# Antibody Fv variants against the flagellar regulator FlhD

The target is the flagellar transcriptional regulator FlhD from Betaproteobacteria.

Target sequence: MQANELTMEIKELNLTYLMLAQQMVRADKDMAIFRLGISKDIAEILGVLTPGQILKLSNSNMMLCRIRFDDSLVLGMLANYGKEKTMVQSHAAILLAGQPVEEIS

Starting Fv, numbered sequentially along each chain: VH: QVQLVQSGAEVKKPGSSVKVSCKASGYTSKYQLISWVRQAPGQGLEYLGIILPTFNNPNYNEKFKGRVTITADKSTSTAYMELSSLRSEDTAVYYCARSVFSLESGTYGEHVWGQGTMVTVSS VL: DVVMTQSPLSLPVTLGQPASISCRSSQSLVDIFGLIDLYWFQQRPGQSPRRLIYEASNRSSGVPDRFSGSGSGTDFTLKISRVEAEDVGVYYCMQSKTLNETFGQGTKLEIK

Predicted structure:
Amino acid sequence: MQANELTMEIKELNLTYLMLAQQMVRADKDMAIFRLGISKDIAEILGVLTPGQILKLSNSNMMLCRIRFDDSLVLGMLANYGKEKTMVQSHAAILLAGQPVEEIS
Amino acid sequence: QVQLVQSGAEVKKPGSSVKVSCKASGYTSKYQLISWVRQAPGQGLEYLGIILPTFNNPNYNEKFKGRVTITADKSTSTAYMELSSLRSEDTAVYYCARSVFSLESGTYGEHVWGQGTMVTVSS
Amino acid sequence: DVVMTQSPLSLPVTLGQPASISCRSSQSLVDIFGLIDLYWFQQRPGQSPRRLIYEASNRSSGVPDRFSGSGSGTDFTLKISRVEAEDVGVYYCMQSKTLNETFGQGTKLEIK
């Protein structure tokens, strides 16, 4: 059934995410904090998780990663994307400033 | 069910390297952990390292940093442990062990050990 | 490194009598999930080790119920309610809370 398949896909995505995040933290902790959008405390925890602990954490019905549309850094990059075009881009900036970010809940 | 079969005994000279294989036969899980442990004659167990083969991402005992390499080949269901710059004190039986985790149930399953591989380092 | 200390190192036991093996860790083995990352292994003469107990108190499949594990934090015990001839061997505790897994020194159980 599709519900069981989606749950397993969430758990496999969590595992891939945690393995990648750990590798990023071990390679360059400051860059991992920036790129993953995580706190220093979380980065330090990720760096020392055993493989068994990563497997246990991955076993969740909840996605461990989230879309960062509510992150002002990401939104700033999107708002500046068309700045090099025309004055019409100022209207887009006004519209973005007026719209709520629904992912905050 | 699942058996871990290791490569045969080896006699090595100091300064050389040894590579021990550990093949999982029968039905195997995508989410398994392969650890390597050694036992010098008359001594206790000593951890060398662990790998999650799906990601080929090993972790090592710091005591062996720079001398041990653990890898896995998913296509043959085989893990490898290579120990370089051998010394006489590396004479031991080398074991692999397998632990399985089910993402579906969130529980650990079977835990099995290979038969061991005797590595003798002498001139 | 987490130091694992077993007591006694040699344990002669009369057949049919209980046996008890102690293991102490240099730090708490309670992990971030609240689980105890303590394991017990048995190695019979001439054989590979096998896991008896996982997470301090859970018997592995195929392990007789005369084996039991207990303890929390830093102090752990493996008990055999009635020792049988097949129980001869060396028993090891091991922690897997940290990346560098460590074993106790082993306890040699003998009949006599």

All structures and binding outcomes described here are computed predictions, not measurements.

1. The first variant applies heavy-chain Leu103Phe + Tyr108Phe to the starting design, the initial reference. Heavy-chain Leu103 touches target Met8, Lys11, Glu12, Ser58 and Asn59, with a backbone hydrogen bond to Lys11, while heavy-chain Tyr108 rests against target Lys56. With these mutations, the binder is predicted to end up binding far better, and the variant becomes the reference. Heavy-chain Phe103 leaves target Glu12 and moves the backbone bond to Asn59, and heavy-chain Phe108 additionally reaches target Gly52 and Leu55. Better nonpolar packing is a plausible cause, although neither mutation can be credited alone.

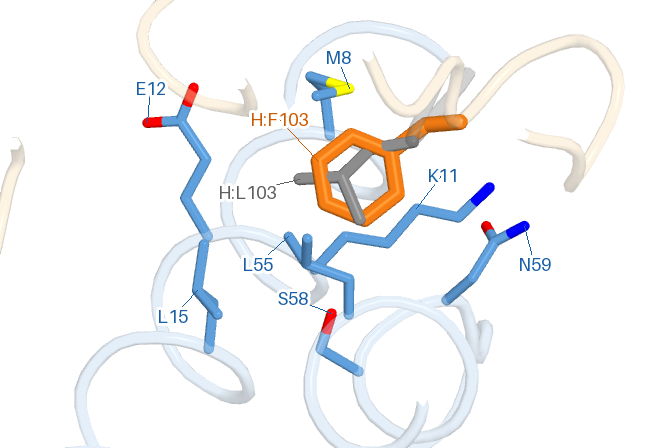
Heavy-chain Leu103Phe, with the old side chain in gray, the new one in orange, and target residues including Met8, Lys11, Glu12 and Asn59 in blue. Dashes in these pictures mark polar contacts in a single prediction; a bond that most other predictions lack is treated as absent in the text.

2. Heavy-chain Phe103Asp + light-chain Lys97Glu introduces two acidic side chains. Heavy-chain Phe103 lies against target Met8, Lys11, Ser58 and Asn59, and light-chain Lys97 forms a backbone hydrogen bond with target Gln53. The pair is a large predicted loss for binding and is dropped. The complex cannot be modelled reliably, so its contacts are unknown. Replacing a packed ring with a small charged group may be costly, but the light-chain charge reversal could also contribute.

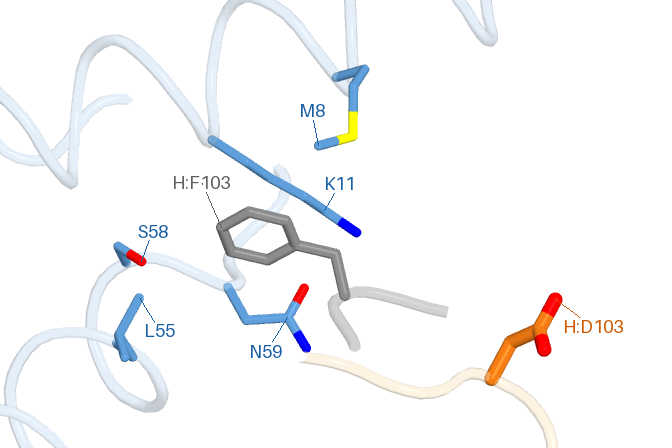
Heavy-chain Phe103Asp, superimposed on the reference pose beside target Met8, Lys11, Ser58 and Asn59.

3. Heavy-chain Phe55Val + light-chain Phe33Trp replaces one ring that covers target Leu15, Thr16 and Met19 and another that meets target Gln53, Lys56 and Leu57. The expected effect is that binding gets weaker, so the reference stands. The valine retains only target Met19, and the tryptophan only target Leu57. Valine seems too short to span its patch of helix, while tryptophan may fit awkwardly despite offering more surface.

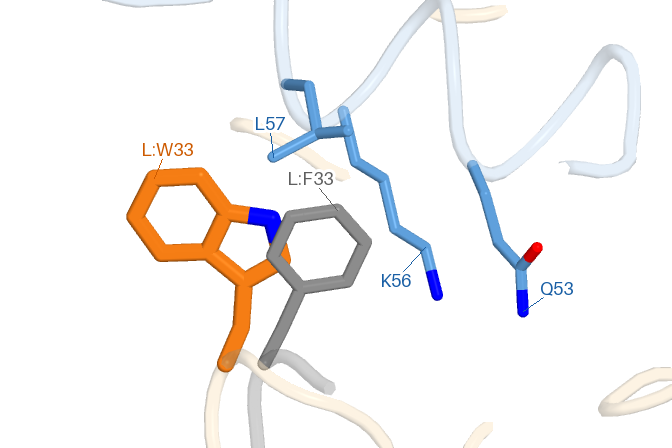
Light-chain Phe33Trp beside target Gln53, Lys56 and Leu57.

4. Light-chain Leu99Ala shortens a CDR-L3 side chain that sits against target Val48 and Thr50. The modelled complex holds together about as tightly as the reference, which is retained. Alanine only grazes target Thr50, suggesting that the packing supplied by leucine contributes little.

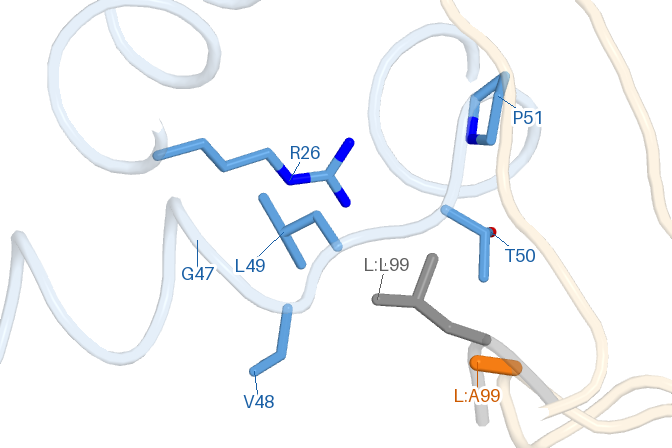
Light-chain Leu99Ala near target Val48, Leu49, Thr50 and Pro51.

5. Heavy-chain Leu52Trp + Phe103Pro alters a leucine that touches target Met19 and the ring beside target Met8, Lys11, Ser58 and Asn59. This variant is predicted to bind the target far worse and is set aside. Tryptophan spreads across target Leu15, Met19, Pro51, Ile54 and Leu55, whereas proline keeps only target Met8 and the backbone bond to Asn59. Elsewhere, heavy-chain Tyr31 loses target Met8 and its hydrogen bond to Glu12, and heavy-chain Phe55 loses target Thr16. Proline may remove important packing, the bulky tryptophan may displace its neighbours, or both.

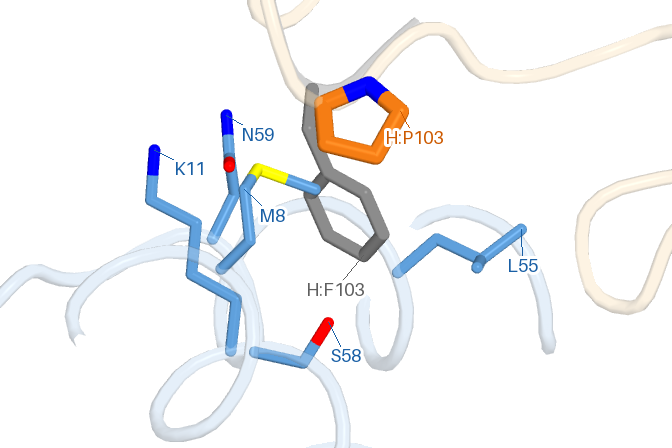
Heavy-chain Phe103Pro with target Met8, Lys11, Ser58 and Asn59.

6. Heavy-chain Phe55Pro + Phe101Ala exchanges the CDR-H2 ring on target Leu15, Thr16 and Met19 and the CDR-H3 ring on target Leu55, Lys56 and Asn59. As for this pair, the binder ends up with far worse computed binding, and neither mutation is kept. No dependable binding geometry emerges. Removing aromatic surface from both loops probably weakens the hydrophobic interface, and proline may also distort its loop.

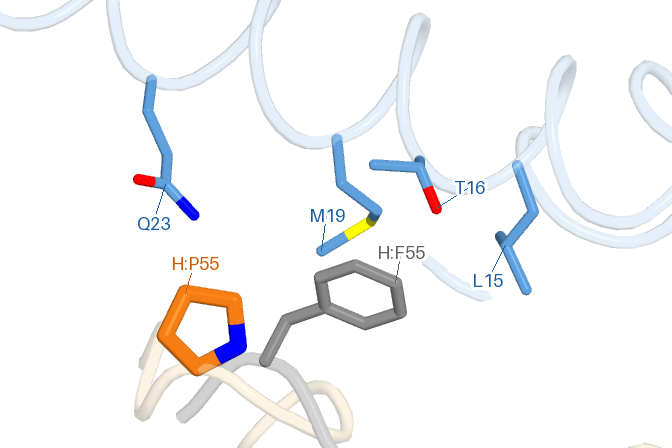
Heavy-chain Phe55Pro, placed on the reference pose near target Leu15, Thr16, Met19 and Gln23.

7. Heavy-chain Phe103His puts a smaller, more polar ring in place of the one contacting target Met8, Lys11, Ser58 and Asn59. The mutation is predicted to be roughly binding-neutral, and phenylalanine stays. Histidine preserves the backbone bond and the packing except at target Ser58, while heavy-chain Tyr31 loses target Met8. Since the aspartate and proline variants fare much worse, a flat ring may be what suits this site, though both of those carry a second mutation.

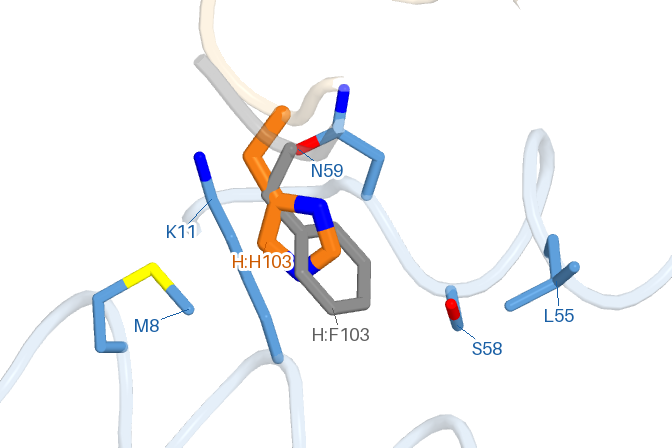
Heavy-chain Phe103His among target Met8, Lys11, Ser58 and Asn59.

8. The next variant is heavy-chain Tyr31Met + Asn59Gln. The tyrosine contacts target Met8, Leu15 and Leu55 and hydrogen-bonds to Glu12; the asparagine touches target Pro51 and hydrogen-bonds to Arg26. The predicted effect is weaker binding, leaving the reference unchanged. Glutamine maintains the contacts of asparagine and adds a hydrogen bond to target Gln22, but methionine reaches only target Leu55. The added bond apparently cannot make up for the lost tyrosine interactions.

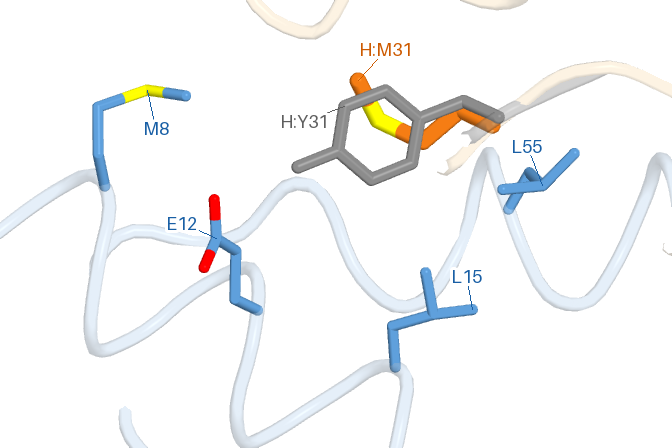
Heavy-chain Tyr31Met beside target Met8, Glu12, Leu15 and Leu55.

9. Heavy-chain Tyr31Asp changes only that tyrosine, the partner of target Met8, Glu12, Leu15 and Leu55. The resulting complex is computed to be less tight than the reference, and the mutation is discarded. Aspartate merely brushes target Leu55, and heavy-chain Phe103 loses target Ser58. As with methionine, the likely problem is the absence of a ring that both packs and hydrogen-bonds. Repulsion from target Glu12 may add to the cost.

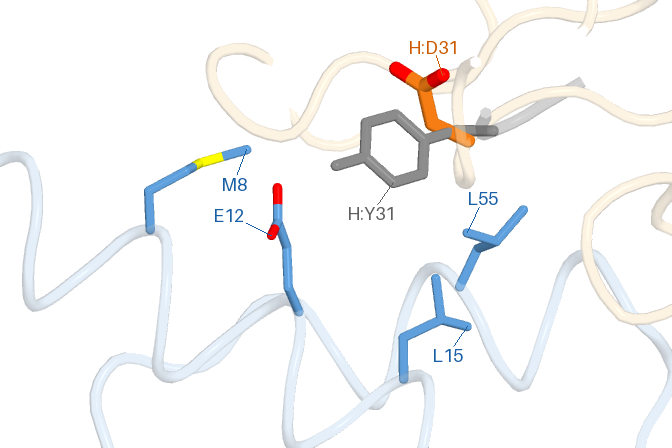
Heavy-chain Tyr31Asp with target Met8, Glu12, Leu15 and Leu55.

10. Heavy-chain Phe101Trp + light-chain Glu55Asp enlarges the ring on target Leu55, Lys56 and Asn59 and shortens an acid that forms a salt bridge with target Lys56. The variant is expected to bind the target about as well as the reference and is not adopted. Tryptophan meets the same residues, but aspartate makes no lasting contact, and heavy-chain Phe103 loses its backbone bond to target Asn59. Either these polar interactions matter little or the larger ring compensates for them.

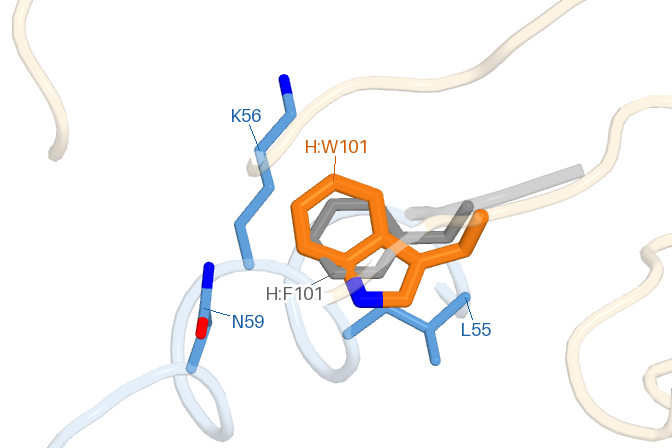
Heavy-chain Phe101Trp beside target Leu55, Lys56 and Asn59.

11. Heavy-chain Phe101Leu + light-chain Phe33Tyr changes rings that share target Lys56, the first also touching Leu55 and Asn59 and the second Gln53 and Leu57. Here the binder ends up binding far worse in the prediction, and the reference is kept. Its placement on the target is too uncertain for contacts to explain the result. Heavy-chain position 101 may need an aromatic face, or the new light-chain hydroxyl may be poorly accommodated.

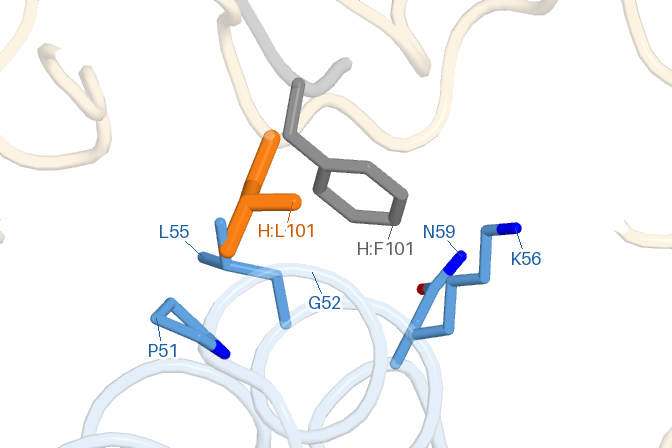
Heavy-chain Phe101Leu, overlaid on the reference pose with target Pro51, Gly52, Leu55, Lys56 and Asn59.

12. Heavy-chain Leu52Phe places a ring in CDR-H2 where leucine touches only target Met19. It is a predicted gain for binding, and this variant becomes the reference. Phenylalanine bridges target Leu15, Met19 and Leu55, although heavy-chain Asn59 loses target Pro51. The ring probably fills a hydrophobic space between helices that leucine leaves partly empty. Tryptophan also reaches this patch in variant 5, where its greater bulk or the accompanying proline may cancel any benefit.

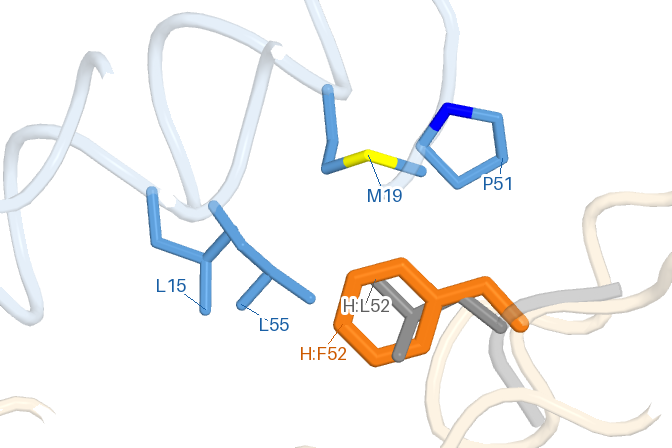
Heavy-chain Leu52Phe among target Leu15, Met19, Pro51 and Leu55.

13. Heavy-chain Gly106Leu adds a side chain to a CDR-H3 residue in marginal contact with target Asn59. The expected effect is that binding weakens, so glycine remains. Leucine does settle against target Asn59, but heavy-chain Phe101 loses that residue, and heavy-chain Phe103 loses both its backbone bond there and its contact with target Ser58. The new side chain seems to crowd its neighbours or to alter a loop shape that glycine permits.

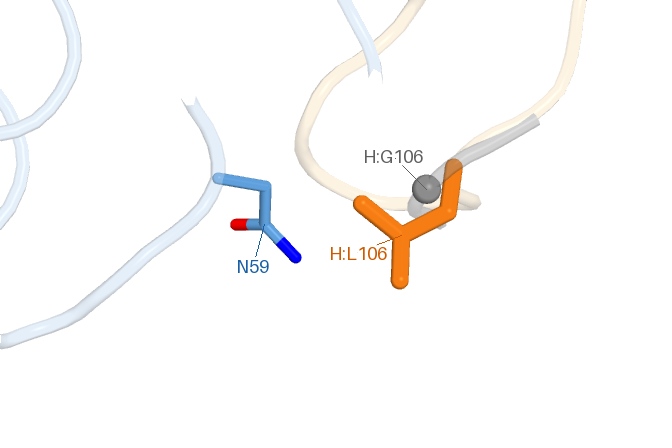
Heavy-chain Gly106Leu next to target Asn59.

14. Heavy-chain Phe101Tyr adds a hydroxyl to the ring lying on target Leu55, Lys56 and Asn59. The complex is predicted to be about as tight as the reference, which stays in place. Tyrosine keeps this packing and gains a hydrogen bond to target Asn59, which may only repay the cost of displacing water. Together with the tryptophan and leucine variants, this suggests that having an aromatic ring matters more than which ring it is.

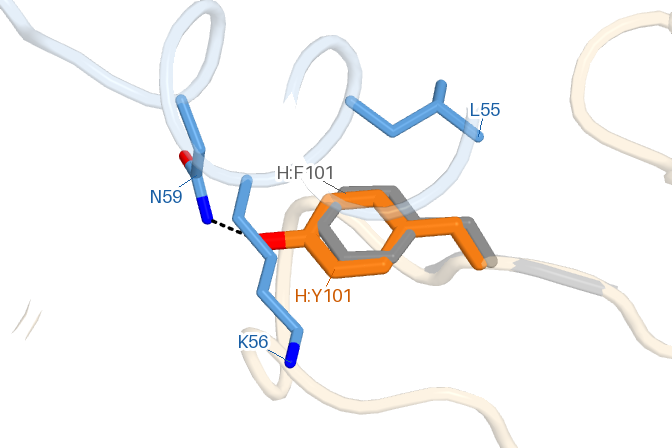
Heavy-chain Phe101Tyr with target Leu55, Lys56 and Asn59.

15. Heavy-chain Phe55Met substitutes a flexible side chain for the ring over target Leu15, Thr16 and Met19. The variant is modelled as binding the target worse and is not carried forward. Methionine gives up target Leu15, and heavy-chain Tyr31 and Phe52 both lose target Leu55. A new backbone hydrogen bond to target Gln23 and renewed contact between heavy-chain Asn59 and target Pro51 appear insufficient to compensate. Valine also misses target Leu15, so the ring may be valuable for reaching it.

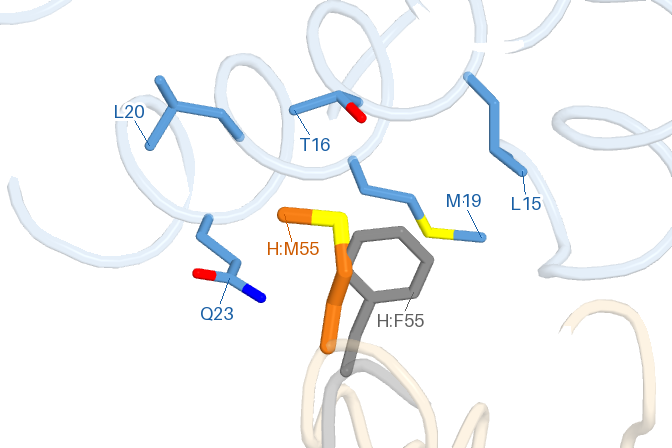
Heavy-chain Phe55Met near target Leu15, Thr16, Met19 and Gln23.

16. Heavy-chain His111Asp places an acid at a CDR-H3 position with no persistent target contact. As for this mutation, the binder is predicted to end up binding about as well as before, and histidine is retained. Aspartate likewise does not engage the target, which probably explains the tolerance, although light-chain Leu35 loses its contact with target Lys56.

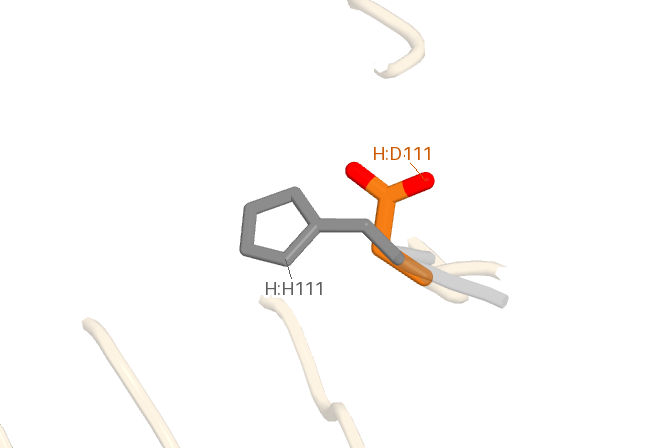
Heavy-chain His111Asp, with no target residue near enough to be shown.

17. Heavy-chain Lys30Arg + light-chain Phe33Leu changes a lysine salt-bridged to target Glu12 and the ring against target Gln53, Lys56 and Leu57. The combination is a computed gain for binding and becomes the reference. Arginine keeps the salt bridge and also lies against target Glu12, while leucine holds target Lys56 and Leu57 but releases Gln53. The broad guanidinium group may engage the acid better, or a compact side chain may suit the light-chain site; the two effects cannot be separated.

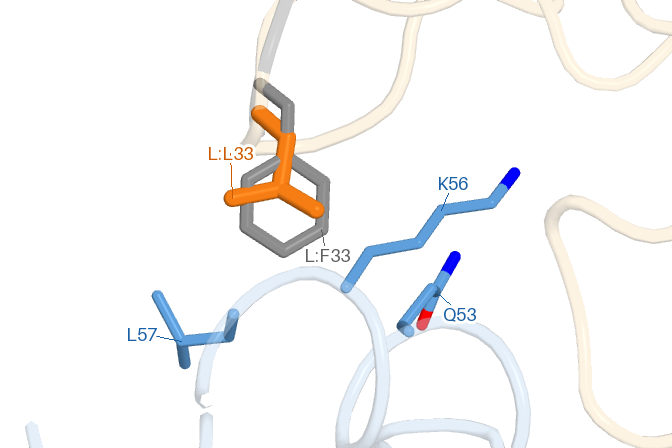
Light-chain Phe33Leu beside target Gln53, Lys56 and Leu57.

Variant 17 is the best design overall and is predicted to bind far better than the starting Fv. It carries heavy-chain Lys30Arg + Leu52Phe + Leu103Phe + Tyr108Phe and light-chain Phe33Leu.

Final Fv: VH: QVQLVQSGAEVKKPGSSVKVSCKASGYTSRYQLISWVRQAPGQGLEYLGIIFPTFNNPNYNEKFKGRVTITADKSTSTAYMELSSLRSEDTAVYYCARSVFSFESGTFGEHVWGQGTMVTVSS VL: DVVMTQSPLSLPVTLGQPASISCRSSQSLVDILGLIDLYWFQQRPGQSPRRLIYEASNRSSGVPDRFSGSGSGTDFTLKISRVEAEDVGVYYCMQSKTLNETFGQGTKLEIK

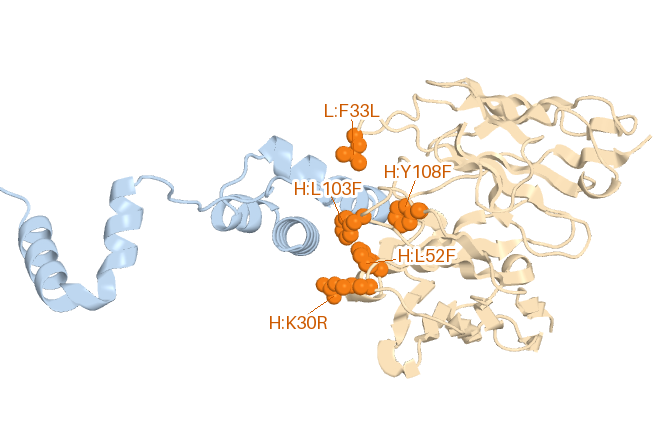
The whole final complex, with the target in pale blue, the binder in pale orange and the side chains that differ from the start as orange spheres.

The predictions favor a binder that covers target Met8, Leu15, Met19, Leu55 and Lys56 with heavy-chain aromatic rings. Single mutations give the clearest support for heavy-chain Tyr31, which also hydrogen-bonds to target Glu12, and for heavy-chain Phe52 and Phe55. In CDR-H3, position 101 accepts phenylalanine, tyrosine and apparently tryptophan, and position 103 accepts phenylalanine or histidine. Heavy-chain Phe108 is supported only in combination with Phe103.

Around these rings, the favored design pairs heavy-chain Arg30 with target Glu12, and light-chain Asp37 and Glu55 with target Lys56, although the value of each salt bridge is not isolated. Leucine appears suitable at light-chain position 33, where tryptophan and tyrosine occur only in double mutants with weaker predicted binding. Light-chain position 99 and heavy-chain position 111 tolerate the substitutions tried.

The predictions disfavor replacing the heavy-chain rings with small, acidic or flexible side chains or with proline, and they disfavor bulk at heavy-chain Gly106. Added hydrogen bonds bring no evident gain in this series, and variants that win a new contact while disturbing the packing of neighbouring rings tend to have weaker predicted binding.